The target is MazF from Secundilactobacillus, the toxin component of a toxin-antitoxin module. The site combines a short helix, nearby loops and several strands, and its surface mixes lysines and an arginine with nonpolar and acidic side chains. The binder is a helical minibinder of 80 residues. All the structures and binding effects described here come from computation, and none has been measured.

Target sequence: MQTNDVVSQYVYFTQQSGGKTRPLLVVATNSDKYLVYKITSKYENKPEAIKDRYFPIEDWEAAGLNKPSYVDTYSGTMWLPTARMNKKIGHLTDNDILRFQQFLNQI

Starting binder sequence: EKMTAVEKLLKFVMEGASDEEFAELYREIKSNLGSYSASDESLDEFIRKNKKERDKYFDDEEEFKIFALIALKVYKRRNQ

Computed backbone of the complex, before any changes:
Amino acid sequence: MQTNDVVSQYVYFTQQSGGKTRPLLVVATNSDKYLVYKITSKYENKPEAIKDRYFPIEDWEAAGLNKPSYVDTYSGTMWLPTARMNKKIGHLTDNDILRFQQFLNQI
Amino acid sequence: EKMTAVEKLLKFVMEGASDEEFAELYREIKSNLGSYSASDESLDEFIRKNKKERDKYFDDEEEFKIFALIALKVYKRRNQ
Repeated sequence: MQTNDVVSQYVYFTQQSGGKTRPLLVVATNSDKYLVYKITSKYENKPEAIKDRYFPIEDWEAAGLNKPSYVDTYSGTMWLPTARMNKKIGHLTDNDILRFQQFLNQI
Repeated sequence: EKMTAVEKLLKFVMEGASDEEFAELYREIKSNLGSYSASDESLDEFIRKNKKERDKYFDDEEEFKIFALIALKVYKRRNQ
């Protein structure tokens, strides 16, 4: 796991509870945990307060995502254990890494 | 066009709360989400009942729950 990796979160569920997989953006790591933002495609019909904090990933297909997607900075970051079953599905392009740094500097 | 309960909830939140009020309530509710969940059976049923429709607009149940709680608090503030 590296900074700017796009990963798929696996959550342990029983067969009955079902699982959720969601894309996440890795922003920092240490020996025990990695820090992520959620990635979402659910942009429409959200309050402007939320939309203003959704970073649009321009090169989402090249990053390993299958539809237009946004980094959700409104919900904030969360820590995940590094020993957990997250699968790398891609990496942000250099273009989007720069755009994201600029986005974060403006908020 | 006919609106679902989820769409009505979204419209109510978006039209009924200023950006400042929404941000205030979102932060408060997210910080205390476990406390809200434990005590409201009708909210839990609303969340379960609308799973198919809410998945069109929300990635997870937590986000939808926060929006529903915001709507409830806004409603209560206006009808006290």

In the starting model, the binder's F22 and F67 rest against the target's P47 and I50, while its F22 and Y26 meet the target's Y74. The binder's M14 lies along the target's N45, K46 and P47. In and just after the loop between the binder's third and fourth helices, D59, D60 and E63 pair with positive charges on the target. Each trial mutates the working design, meaning the best design so far, and is compared with it.

Trial 1 changes A to S at position 23, in the binder's second helix, and gives a large predicted gain. The alanine only grazes the target's Y74, whereas serine makes a hydrogen bond to it. A hydroxyl probably suits this spot because it offers the tyrosine a polar partner while adding very little bulk. S23 joins the working design.

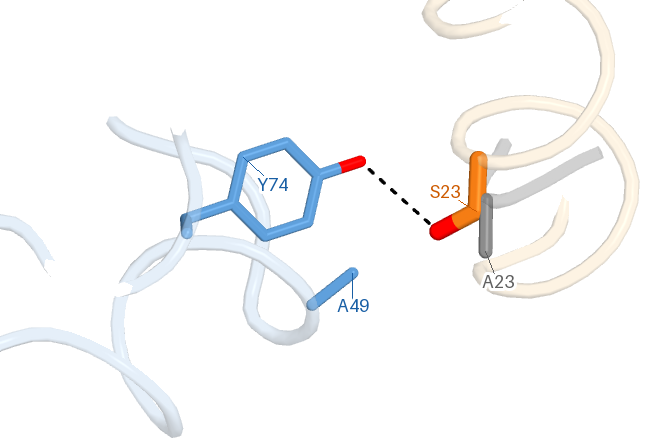
A to S at position 23, with the old side chain in gray, the new one in orange and the target's A49 and Y74 in blue. Each close-up shows one of several predicted models, with close polar atoms joined by dashes; the text goes by what most predictions agree on, which may be fewer bonds.

Trial 2 changes D to Q at position 55, in the third helix, and predicted binding is essentially unchanged. The aspartate brushes the target's K42, and the longer glutamine brushes K20 as well. The neutral amide forms no firm interaction with either lysine, which may be why it makes so little difference. The working design keeps D55.

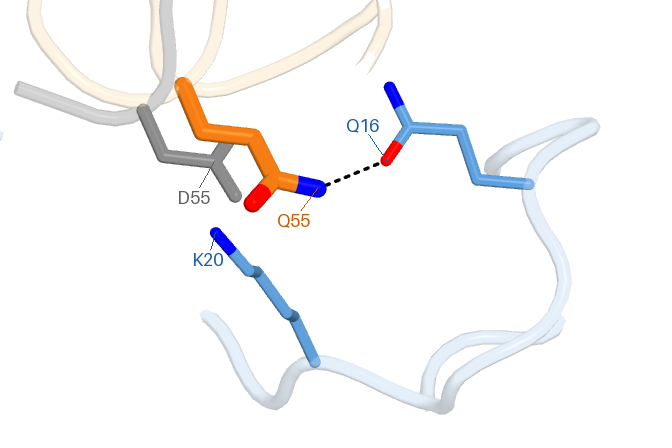
D to Q at position 55, with the target's Q16 and K20.

In trial 3, D to V at position 60 is predicted to impair binding greatly. This loop aspartate forms salt bridges with the target's R22 and K38. Valine gives them up and leans on the target's F13 instead, and the binder's neighboring D59 stops packing against the target's T40. A nonpolar contact seems a poor trade for charge pairing here, even with a new backbone hydrogen bond between the binder's D55 and the target's K42. The mutation is dropped.

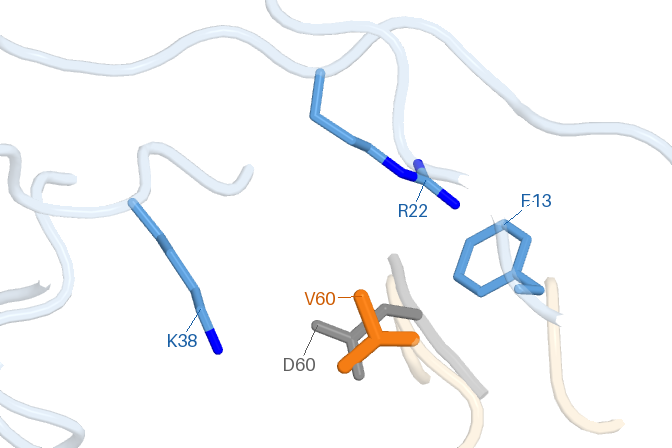
D to V at position 60, with the target's F13, R22 and K38.

Trial 4 combines D to N at position 19, D to E at position 44 and E to D at position 53. Predicted binding stays about the same. In the second helix, N19 keeps the aspartate's hydrogen bond to the backbone of the target's A49 and also rests against E48, so that bond does not appear to need a negative charge. Binder positions 44 and 53, in the third helix, make no lasting contact before or after. None of these mutations is kept.

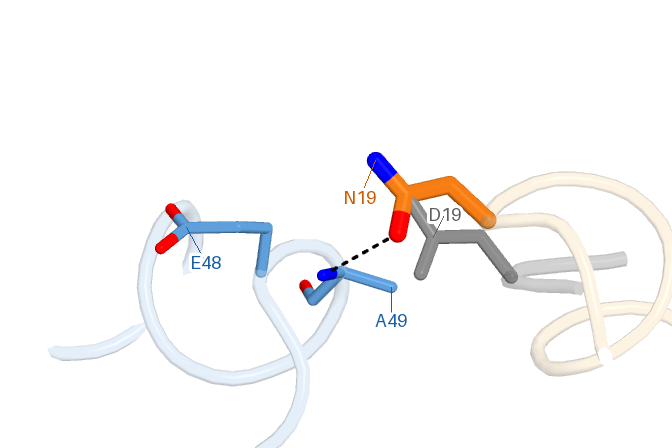
D to N at position 19, with the target's E48 and A49.

Trial 5 makes K to L at position 30, D to Y at position 60 and E to F at position 63, for a large predicted loss. In the working design, K30 hydrogen bonds to the backbone of the target's S75, D60 pairs with the target's R22 and K38, and E63 pairs with its K46. The variant cannot be placed reliably on the target, so its contacts are unknown. Removing these charged groups together is a plausible cause, though no single mutation can be blamed, and all are discarded.

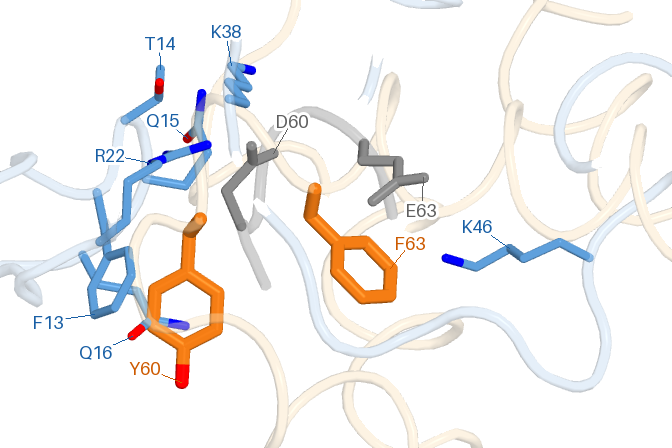
D to Y at position 60 and E to F at position 63, overlaid on the earlier design's pose, with target residues including F13, R22, K38 and K46.

Trial 6, K to E at position 56 in the third helix, reduces predicted binding. Both side chains make only glancing contact with the target's K42. An acid near a lysine might look attractive, but no salt bridge forms, and the contacts do not explain the loss. The binder keeps K56.

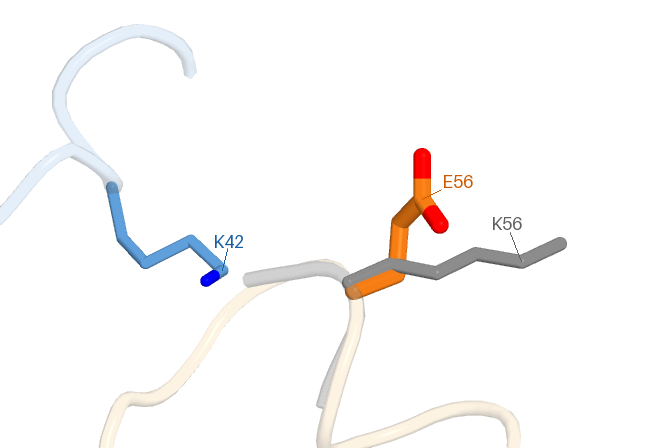
K to E at position 56, with the target's K42.

Trial 7 brings together D to Y at position 19, S to T at position 37 and E to W at position 63. Predicted binding is sharply reduced, and no dependable bound arrangement emerges. Tryptophan cannot reproduce the glutamate's salt bridge to the target's K46, and tyrosine puts a large ring where a small aspartate meets the target's A49. Either could matter, while the binder's S37 has no stable contact to lose. The working design stays as it is.

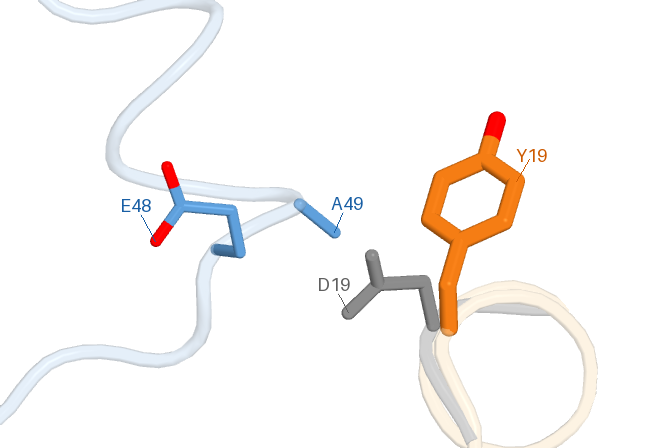
D to Y at position 19, overlaid on the earlier design's pose, with the target's E48 and A49.

Trial 8 pairs M to W at position 14 with R to K at position 54, and the result is a large predicted loss. From the first helix, the flexible methionine fits along the target's N45, K46 and P47, whereas the binder's R54 does not steadily touch the target. A rigid indole may be too bulky for that stretch, but the variant's placement is uncertain and the mutations are not tested separately. Neither is retained.

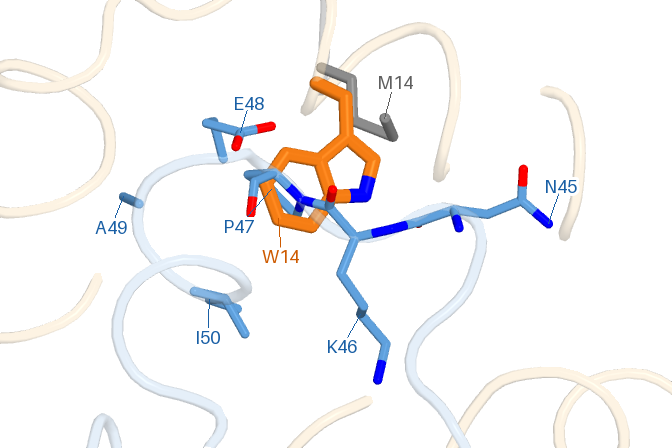
M to W at position 14, overlaid on the earlier design's pose, with the target's N45 through I50.

In trial 9, L to D at position 10 and D to Q at position 19 are together predicted to impair binding severely. The binder's L10 only skims the target's N45, and its D19 holds the backbone of the target's A49. No trustworthy model shows what the replacements do. Swapping leucine for a charged residue that favors helices less could unsettle the first helix, although the glutamine may also contribute. Both are set aside.

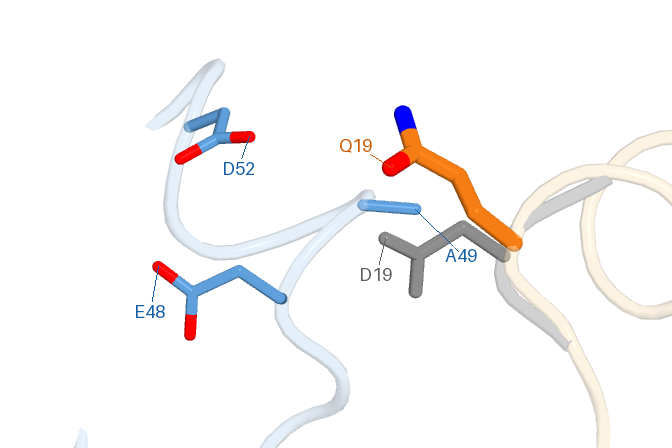
D to Q at position 19, overlaid on the earlier design's pose, with the target's E48, A49 and D52.

Trial 10 changes R to F at position 54, E to D at position 61 and F to Y at position 67, giving a predicted loss. In the fourth helix, Y67 still sits on the target's P47 and I50, but the shortened side chain at 61 no longer reaches the target's F13. Position 54 stays out of contact. Nearby, the binder's F58 leaves the target's K46 and its D60 loses the salt bridge to R22, though its D55 gains a backbone hydrogen bond to K42. The cost may therefore lie in a disturbed binder loop. The variant is not kept.

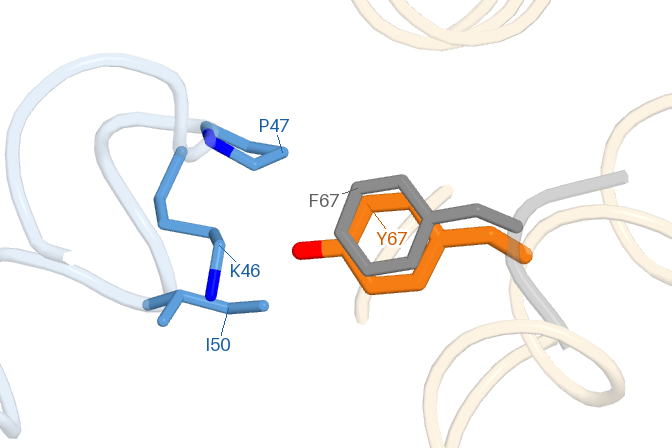
F to Y at position 67, with the target's K46, P47 and I50.

Trial 11 tries S to T at position 37, R to E at position 54 and D to M at position 60. Predicted binding falls steeply, and the model settles on no clear complex. Of the original residues, only D60 steadily engages the target, through R22 and K38. Methionine cannot pair with those charges, so the result echoes the valine in trial 3, although the other mutations may play a part. Nothing is carried forward.

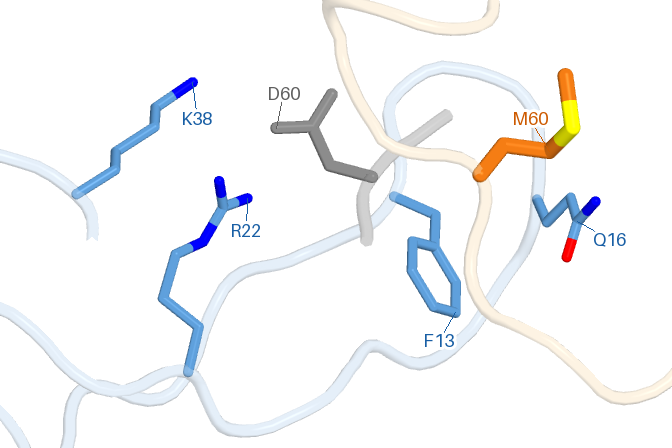
D to M at position 60, overlaid on the earlier design's pose, with the target's F13, Q16, R22 and K38.

Trial 12, with F to Y at position 58 and K to I at position 65, is predicted to impair binding. The loop phenylalanine lies against the target's K46, while tyrosine merely grazes K42. The binder also loses the backbone hydrogen bond from its Y57 to the target's K46 and the salt bridge from its D59 to K42. New packing, of the binder's I65 on the target's F13 and its L10 on N45, apparently does not compensate. Both mutations are dropped.

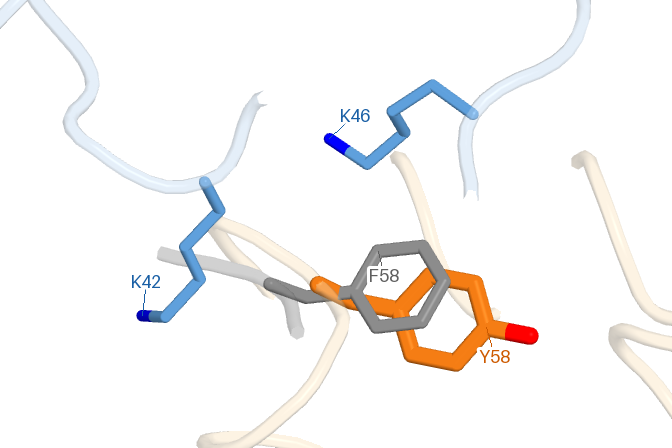
F to Y at position 58, with the target's K42 and K46.

Trial 13 makes L to F at position 10, Y to K at position 26 and K to M at position 56. The predicted loss is large, with no reliable picture of the complex. The binder's Y26 normally packs against the target's Y74 and hydrogen bonds to S75, whereas its L10 and K56 touch the target only lightly. Losing the aromatic ring is a reasonable suspect, but the trial does not isolate it. The working design is unaltered.

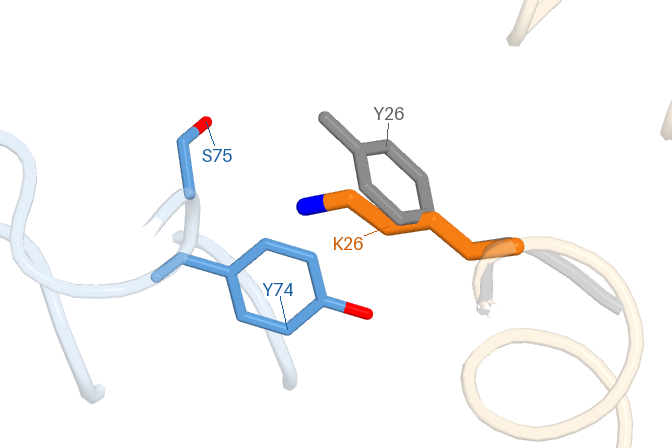
Y to K at position 26, overlaid on the earlier design's pose, with the target's Y74 and S75.

Trial 14 pairs M to K at position 14 with D to E at position 55, and predicted binding is improved. Lysine, long and flexible like methionine, preserves the packing along the target's N45, K46 and P47. Glutamate reaches one carbon farther than aspartate and forms a salt bridge with the target's K20. Since glutamine made no real difference here in trial 2, position 55 may need both reach and charge, though the lysine could share the credit. Both mutations enter the working design, in which the binder's D19 now lies close to another acid, the target's D52.

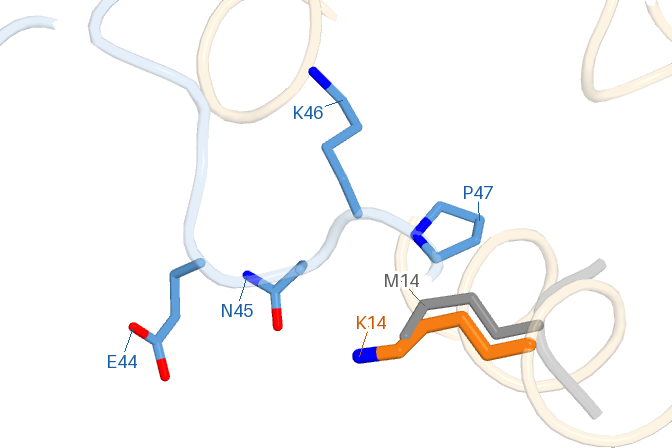
M to K at position 14, with the target's E44, N45, K46 and P47.

In trial 15, F to L at position 67 brings a predicted loss. Phenylalanine spans the target's P47 and I50, but the smaller leucine reaches only P47. Hydrogen bonds from the binder's D19 and Y57, to the target's A49 and K46 respectively, also disappear. The binder's F22 picks up contact with the target's A49, yet the full ring at 67 seems to seat the interface better. F67 stays.

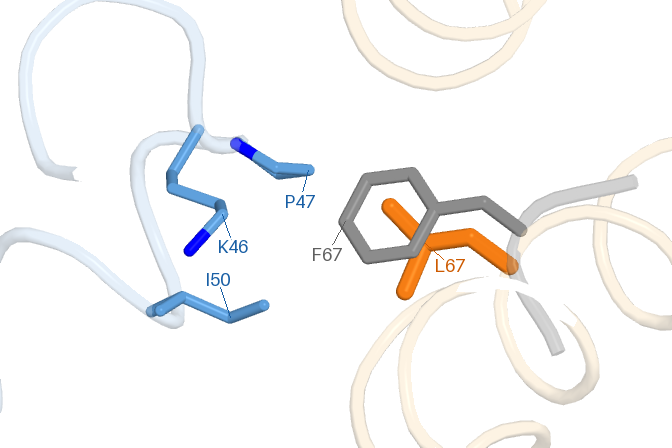
F to L at position 67, with the target's K46, P47 and I50.

Trial 16 combines V to I at position 13, D to K at position 19 and D to E at position 60, and is predicted to improve binding. The binder's K19 gives up the hydrogen bond to the target's A49 but still lies along E48 and A49, and it turns a likely repulsion from the target's D52 into a salt bridge. The binder's E60 keeps the salt bridge to the target's K38 and packs against it, while losing R22. Isoleucine, like valine, just brushes the target's P47. The charge reversal is an appealing explanation, although it is not tested alone. All three mutations are adopted.

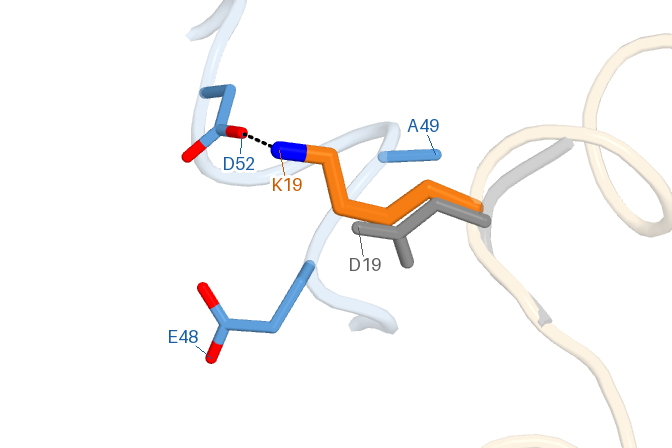
D to K at position 19, with the target's E48, A49 and D52.

Trial 17 changes K to Q at position 19, F to M at position 58 and E to A at position 60. Predicted binding is greatly reduced, and the binder's position on the target becomes uncertain. The mutations remove the charges that pair with the target's D52 and K38, along with the ring that rests on its K46. These losses probably add up, but their shares are unknown. The variant is discarded.

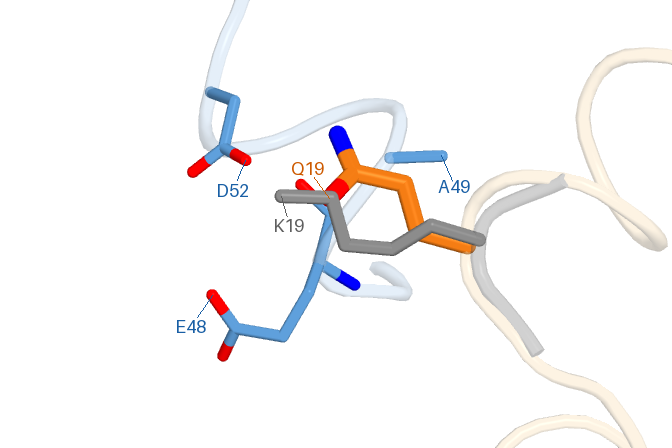
K to Q at position 19, overlaid on the earlier design's pose, with the target's E48, A49 and D52.

The best design overall is the one from trial 16, a large predicted gain over the start. It carries I13, K14, K19, S23, E55 and E60.

Final binder sequence: EKMTAVEKLLKFIKEGASKEEFSELYREIKSNLGSYSASDESLDEFIRKNKKEREKYFDEEEEFKIFALIALKVYKRRNQ

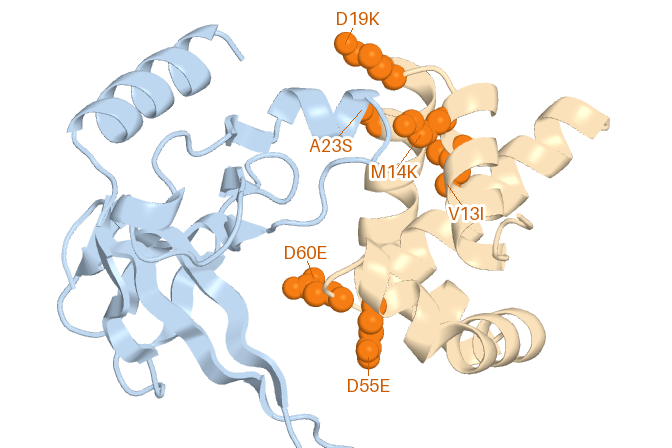
The final complex, with the target in pale blue, the binder in pale orange and the side chains that differ from the start as orange spheres.

Against this target, the predictions favor a binder that combines aromatic packing with well-placed charges. Phenylalanines at binder positions 22 and 67 cover the target's P47 and I50, the binder's Y26 meets the target's Y74, and its Y57 and F58 hold the target's N45 and K46. Serine is favored over alanine at position 23, although its hydrogen bond to the target's Y74 is not among the final model's main contacts. Position 14 appears to suit a long, flexible side chain.

Acids are favored at binder positions 55, 59, 60 and 63, facing the target's K20, K42, K38 and K46 respectively, with glutamate supplying the reach at 55 and either acid serving at 60. At position 19, the best design instead has a lysine facing the target's D52. The predictions argue against nonpolar replacements at 60, a smaller side chain at 67 and a glutamate at 56. Less certainly, because the evidence comes from combined mutations, they also disfavor aromatics at 14 and 63, added hydroxyls at 58 and 67, and losing the ring at 26.